The target is a DUF5615 domain-containing protein from Alphaproteobacteria.

Target sequence: MKFLIDANLPDQLTREFVDAGHECTHVETILPRYSPDTTIARIANETGAVVVSRDSDYAQFSRDGLLTAPLIWVRLGNLRRAALAAAIRSRLPAIINSIEAGERIIVIR

Starting binder: MSEEEFEQYLRDLFKYFIILLRRAIKTGKISPKEGAEYLEDAIQLFENDPELFIPFVAYFEEENS

Backbone model:
Amino acid sequence: MKFLIDANLPDQLTREFVDAGHECTHVETILPRYSPDTTIARIANETGAVVVSRDSDYAQFSRDGLLTAPLIWVRLGNLRRAALAAAIRSRLPAIINSIEAGERIIVIR
Amino acid sequence: MSEEEFEQYLRDLFKYFIILLRRAIKTGKISPKEGAEYLEDAIQLFENDPELFIPFVAYFEEENS
């Protein structure tokens, strides 16, 4: 499975997806800083990558049909890098199962 | 598990985290500054988000033991 991590999440999260056997790219490795959310959504649709973001705009894009790729919507508050990585690592099997079951928006709280 | 048993489990887990943290600093796996940051996160989670504290200790153990 392919994952695309938005700029509002730390680059460190890519390792959690890669260690689980997936492809993962952080947007800042392929796009200029402050690239529009719509550009990121278009790339996710074209590549089949699951978007991983804190930003509610992607949930709206999904409801509006602008984002057709699945979304992992991270709503874990102000966790620092390690706590955030820990939360993602522990939930990742369930997240993958939800995506495979056809869920389009997976909220992590 | 009862609420009281769960609270005791969290306290025991926090004690275990402190053992891991002290060892990681002593053996140089992390710096004292990194250790302070981990401790700050652990306290925040233990107090406010106990369900996130459990995977945090597991993560720390995997990364720094």
């Amino acid at each position: 499975m392919k994952f695309l991590i938005d700029a509002n999440l730390p680059d460190q999260l890519t390792r959690e997806f890669v260690d689980a056997g997936h492809e993962c790219t952080h947007v800042e490795t392929i796009l200029p800083r402050y690239s529009p959310d719509t550009t990121i959504a278009r790339i996710a649709n074209e590549t089949g990558a699951v978007v991983v973001s804190r930003d509610s705009d992607y949930a709206q894009f999904s409801r509006d049909g602008l984002l057709t790729a699945p979304l992992i919507w991270v709503r874990l508050g102000n966790l620092r890098r390690a706590a955030l990585a820990a939360a993602i690592r522990s939930r990742l099997p369930a997240i993958i199962n939800s995506i495979e079951a056809g869920e389009r928006i997976i909220v992590i709280r | 598990m009862s609420e009281e048993e769960f609270e005791q489990y969290l306290r025991d887990l926090f004690k275990y985290f402190i053992i891991l943290l002290r060892r990681a600093i002593k053996t140089g796996k992390i710096s004292p500054k990194e250790g302070a940051e981990y401790l700050e996160d652990a306290i925040q989670l233990f107090e406010n988000d106990p369900e996130l504290f459990i995977p945090f200790v597991a993560y720390f153990e995997e990364e720094n033991s």

All structures and binding effects here are computed, not measured.

What does E63V, in the binder's third helix, do?

Prediction: It is strongly disfavored by the calculation. Binder E63 forms salt bridges with target R15 and R89, and the mutant has no reliable docked position. Valine cannot pair with arginine, which probably explains the loss.

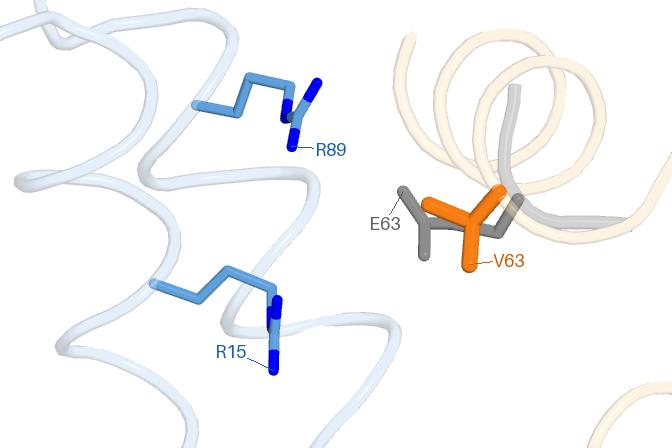
E63V beside target R15 and R89, with the old side chain gray, the new one orange and target residues blue. In every panel, a dashed line is a polar contact in that particular model; a bond that most other predictions lack is treated as absent in the text.

How does a mutant with L52F and Y59E fare?

Prediction: Affinity is expected to fall sharply, and the binding mode becomes uncertain. Binder L52 only grazes the target, but Y59 hydrogen-bonds to target Q12 and lies against A82, A85, A86 and R89. Glutamate would suit that alanine-rich surface poorly, though the bulkier F52 may also contribute.

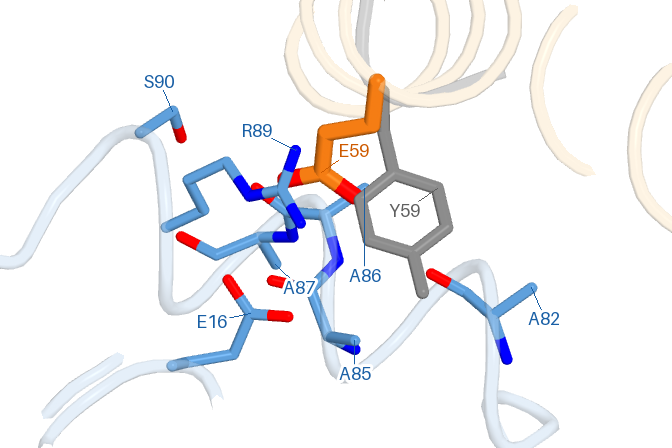
Y59E overlaid on the earlier pose, near target A82, A85, A86 and R89.

What follows from D41E with L52I?

Prediction: The pair is expected to enhance affinity and becomes the template. In helix 2, position 41 gives up its salt bridge to target R80 but still rests against it, and the longer glutamate reaches A83, hydrogen-bonding to its backbone. Binder I52 settles against target L79, L45 meets A83, and Y38 leaves A82. Either edit could supply the gain.

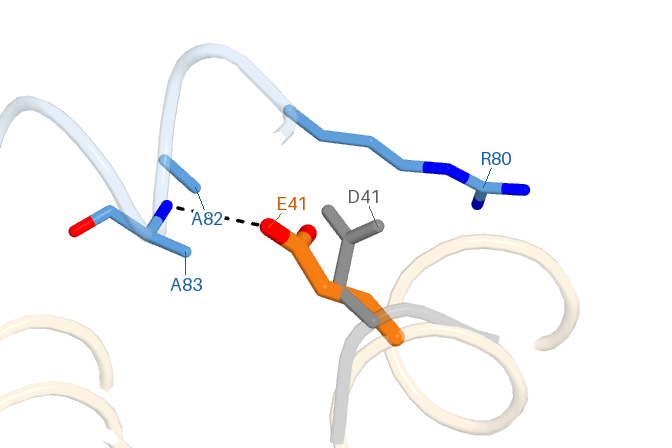
D41E with target R80, A82 and A83.

What if the template receives F56M and E62Q?

Prediction: The effect is strongly negative, with no dependable pose. Binder F56 covers target A82 and A83, while E62 pairs with R89. Glutamine removes that charge and methionine is more flexible than the ring, so either may be responsible.

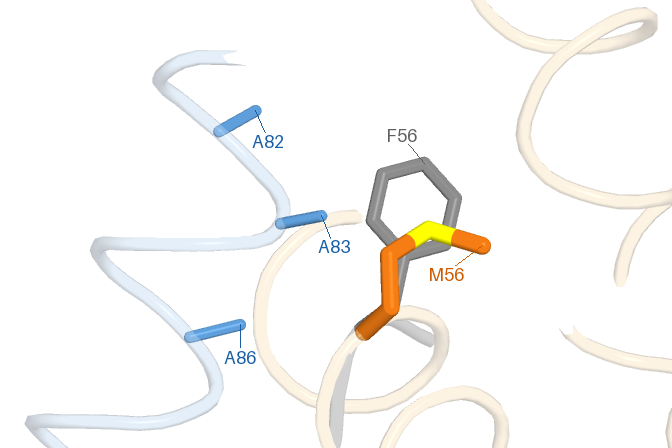
F56M with target A82, A83 and A86.

How does F56N combine with E63D?

Prediction: The calculation heavily disfavors this mutant and cannot place it with confidence. Asparagine brings a polar amide to the methyl groups of target A82 and A83, and aspartate shortens the reach toward R15 and R89. Both are plausible costs.

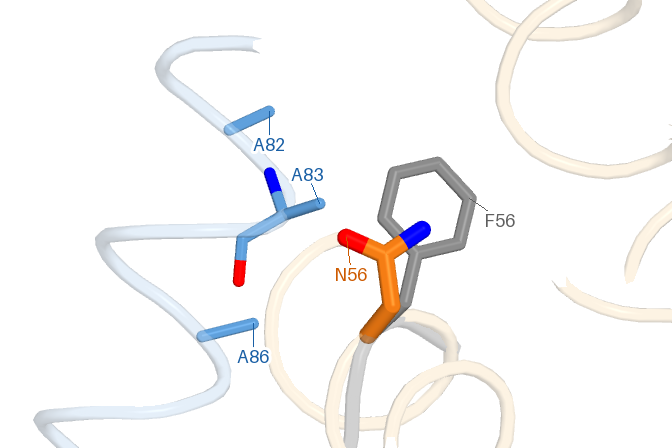
F56N overlaid on the earlier pose, near target A82, A83 and A86.

What is the effect of L45V with Y59I?

Prediction: The pair is expected to reduce affinity greatly. Binder V45 hardly reaches target A83, and I59 keeps A85, A86 and R89 but loses A82 and the hydrogen bond to Q12. Binder I52 shifts from target L79 to A86 and A87, P55 leaves S90, and E63 loses its bridge to R89. The smaller side chains appear to reseat helix 3.

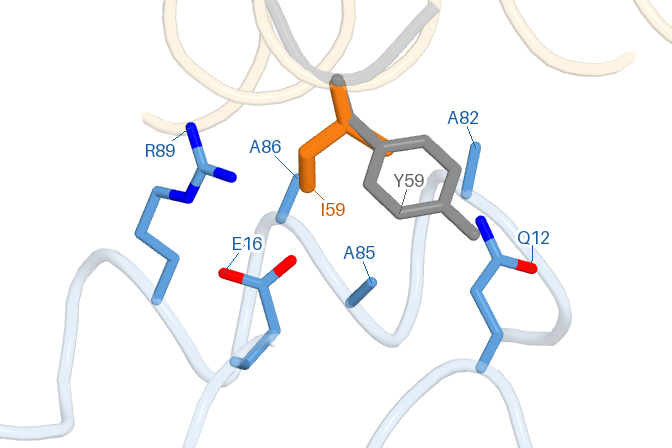
Y59I, with the old binder overlaid on the new pose, near target Q12, A82, A85, A86 and R89.

What happens with P55A and A58K, both in helix 3?

Prediction: The calculation favors this mutant, making it the template. Binder P55 lay against target S90, whereas A55 sits on A86. Binder E41 gains a hydrogen bond to the target's R80 backbone, and L45 loses A83. Position 58 has no lasting contact before or after. Replacing proline may let the helix sit better, but the edits are not tested separately.

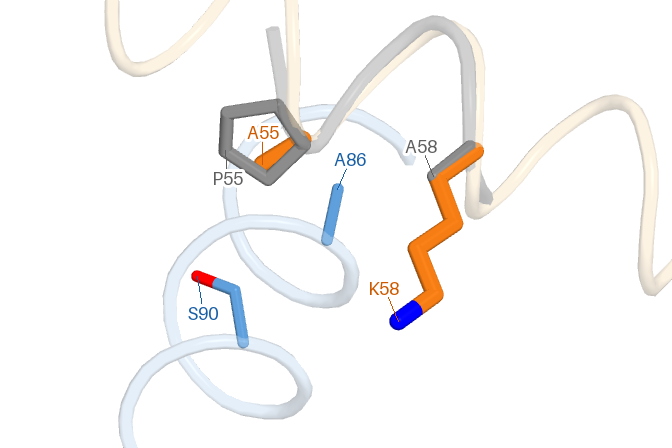
P55A and A58K with target A86 and S90.

Where do Y59Q and E63D lead?

Prediction: The effect is large and negative, leaving no trustworthy pose. Glutamine can hydrogen-bond but lacks the broad ring that covers target A82, A85 and A86. The shorter acid facing R15 and R89 may add to the cost.

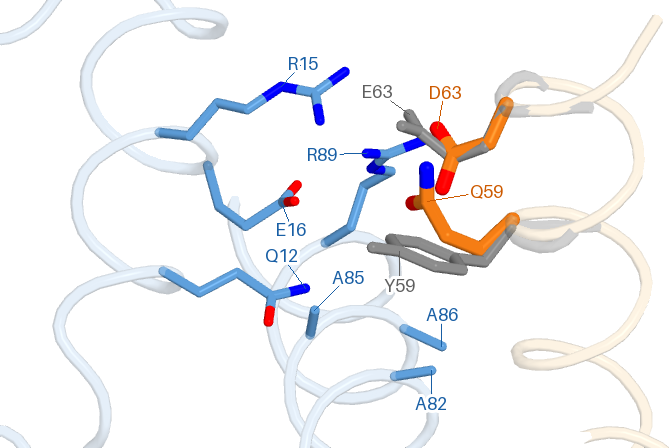
Y59Q and E63D overlaid on the earlier pose, near target R15, A82, A85, A86 and R89.

How about A55L together with F56E?

Prediction: Much weaker binding is expected, and docking is unresolved. Leucine may crowd target A86, while glutamate would bury a charge against A82 and A83, which offer no countercharge.

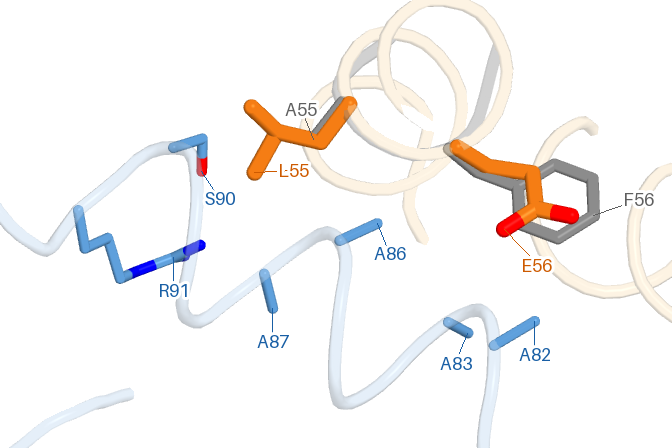
A55L and F56E overlaid on the earlier pose, near target A82, A83 and A86.

What comes of E51N and E63Y?

Prediction: This mutant is strongly disfavored by the calculation, which finds no convincing pose. Binder E51 merely brushes target R91, so losing the E63 salt bridges to R15 and R89 is the likelier cause, consistent with E63V.

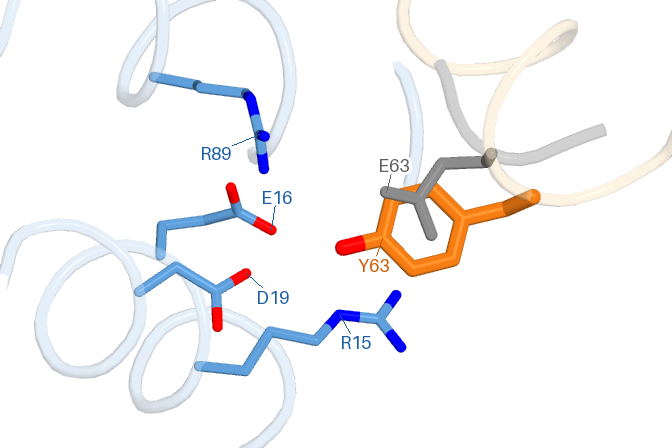
E63Y with target R15, E16, D19 and R89.

What does F56L do on its own?

Prediction: The edit is favored by the calculation and joins the template. Leucine touches target A82 and A83 just as phenylalanine does, so the contacts do not explain the gain. Its smaller nonpolar shape may fit these alanines more comfortably.

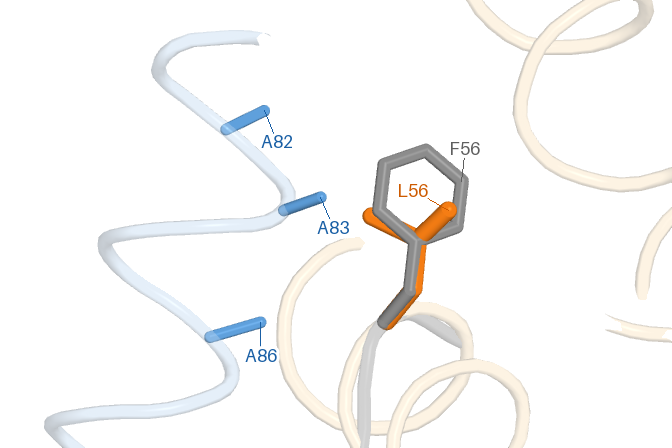
F56L with target A82, A83 and A86.

How does the template respond to E41G and E62F?

Prediction: Affinity is expected to drop steeply, with no well-defined complex. Glycine removes the side chain lying against target R80 and A83 and may loosen helix 2. Phenylalanine cannot maintain the salt bridge to target R89. Their shares of the loss are unknown.

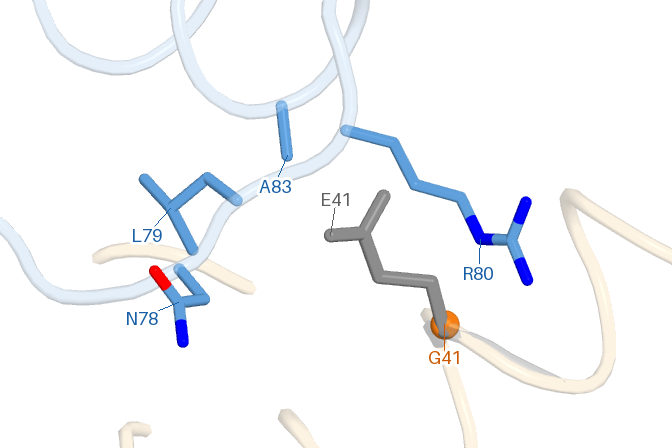
E41G overlaid on the earlier pose, near target L79, R80 and A83.

What does E63D do alone?

Prediction: It is expected to reduce affinity, so the template keeps E63. Aspartate still forms salt bridges with target R15 and R89, perhaps with poorer geometry because it is shorter. The loss is milder than with E63V, suggesting that charge matters most and length refines the fit.

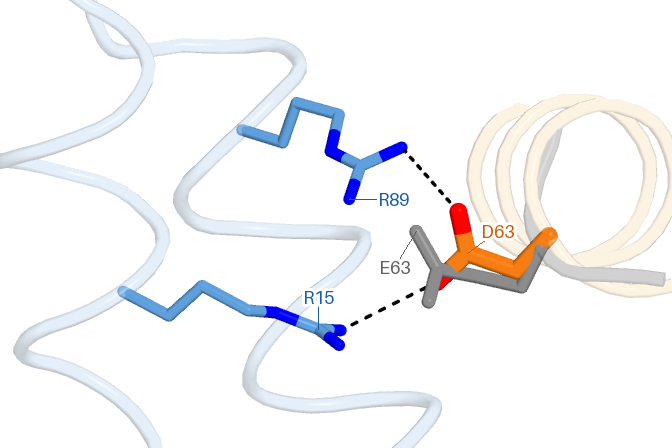
E63D with target R15 and R89.

What results from E51Y plus E63A?

Prediction: The effect is markedly negative. Neither new residue holds a steady contact with the target. Binder Y59 gains packing and a hydrogen bond with target E16, but these apparently cannot replace the bridges to R15 and R89.

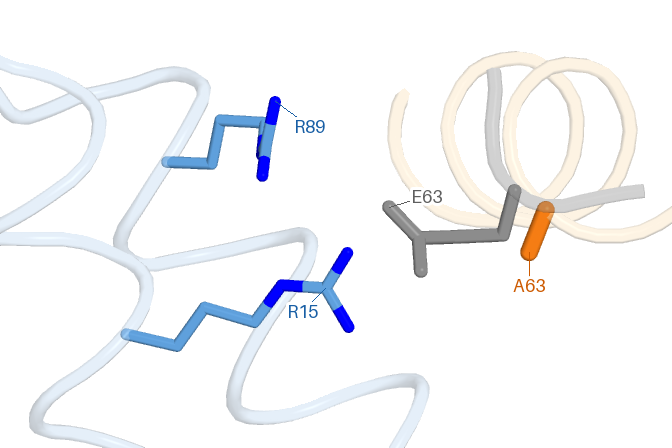
E63A with target R15 and R89.

How do E41D and L56V perform together?

Prediction: The calculation disfavors the pair. Binder D41 keeps the glutamate's contacts and adds a salt bridge to target R80, while V56 trades A82 for A86 and retains A83. Binder A55 loses target A86, though E40, L45 and I52 gain packing on R80, L79 and R91, respectively. The contacts give no clear explanation, but valine's shorter reach and lower helix propensity may matter.

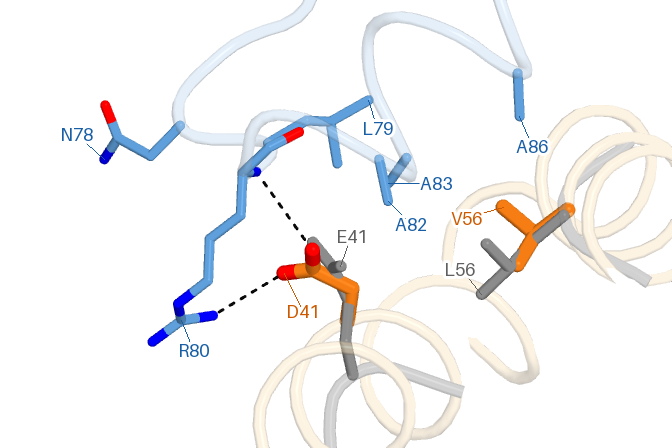
E41D and L56V with target R80, A82, A83 and A86.

What about L56W with Y59V?

Prediction: A large loss of affinity is expected, and no pose is credible. Tryptophan may be too bulky against target A82 and A83, and valine too small to span A82, A85, A86 and R89.

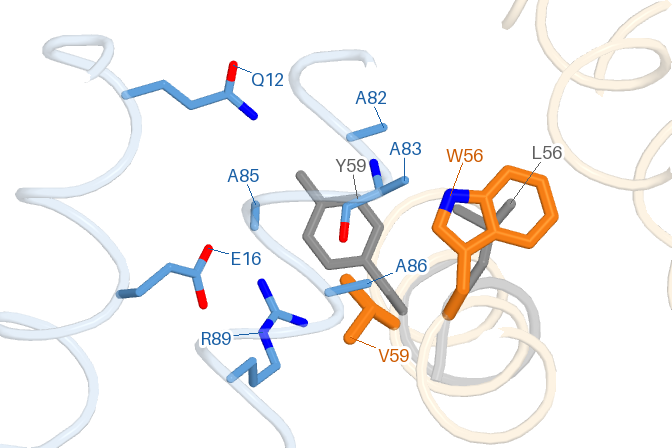
L56W and Y59V overlaid on the earlier pose, near target A82, A83, A85, A86 and R89.

What is the outcome of E62D and E63I?

Prediction: The effect is severely negative, and the binder's placement is uncertain. The acid facing target R89 is shortened, and the one bridging R15 and R89 is removed. The result matches the other mutants lacking a charge at binder position 63.

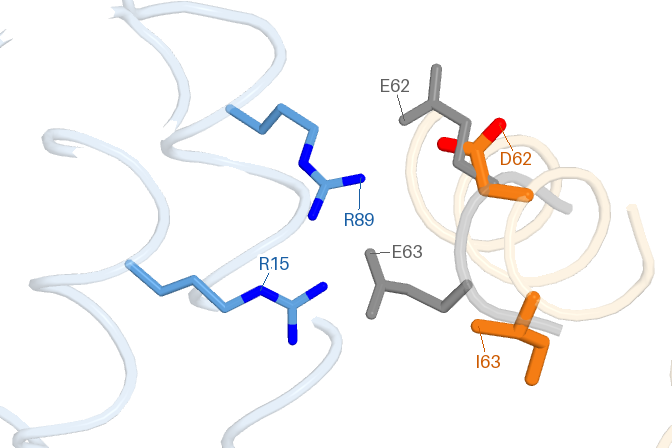
E62D and E63I overlaid on the earlier pose, near target R15 and R89.

The best design carries D41E, L52I, P55A, F56L and A58K. It is predicted to bind much better than the starting binder, with a confidently modelled interface.

Final binder: MSEEEFEQYLRDLFKYFIILLRRAIKTGKISPKEGAEYLEEAIQLFENDPEIFIALVKYFEEENS

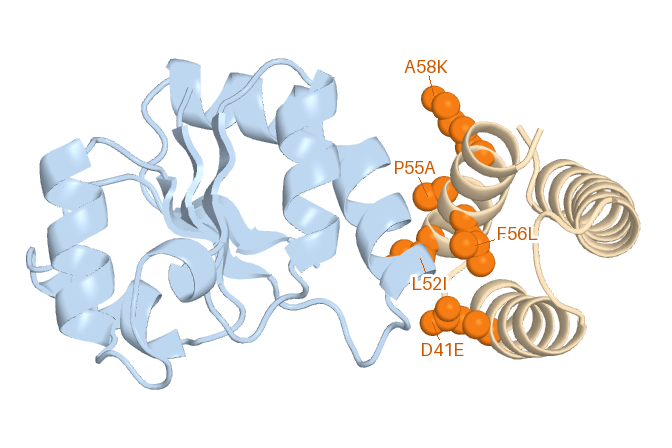
The final complex, with the target pale blue, the binder pale orange and side chains changed from the start as orange spheres.

The predictions favor a binder that covers the target's alanine-rich helix with nonpolar side chains and meets the flanking arginines with acids. The clearest preferences, from single edits, are glutamate at binder position 63, facing target R15 and R89, and leucine over phenylalanine at 56, against A82 and A83.

Paired edits support keeping the broad ring of binder Y59 across target A82, A85, A86 and R89, a small A55 against A86, I52 against L79, and E62 paired with R89. In binder helix 2, Y38 rests on target A82, E40 pairs with R80, and E41 engages R80 and A83.

The calculations argue against removing or shortening the acid at position 63. Less directly, they disfavor changing E62, placing polar or very bulky residues at 56, giving up the ring at 59, and putting glycine at 41.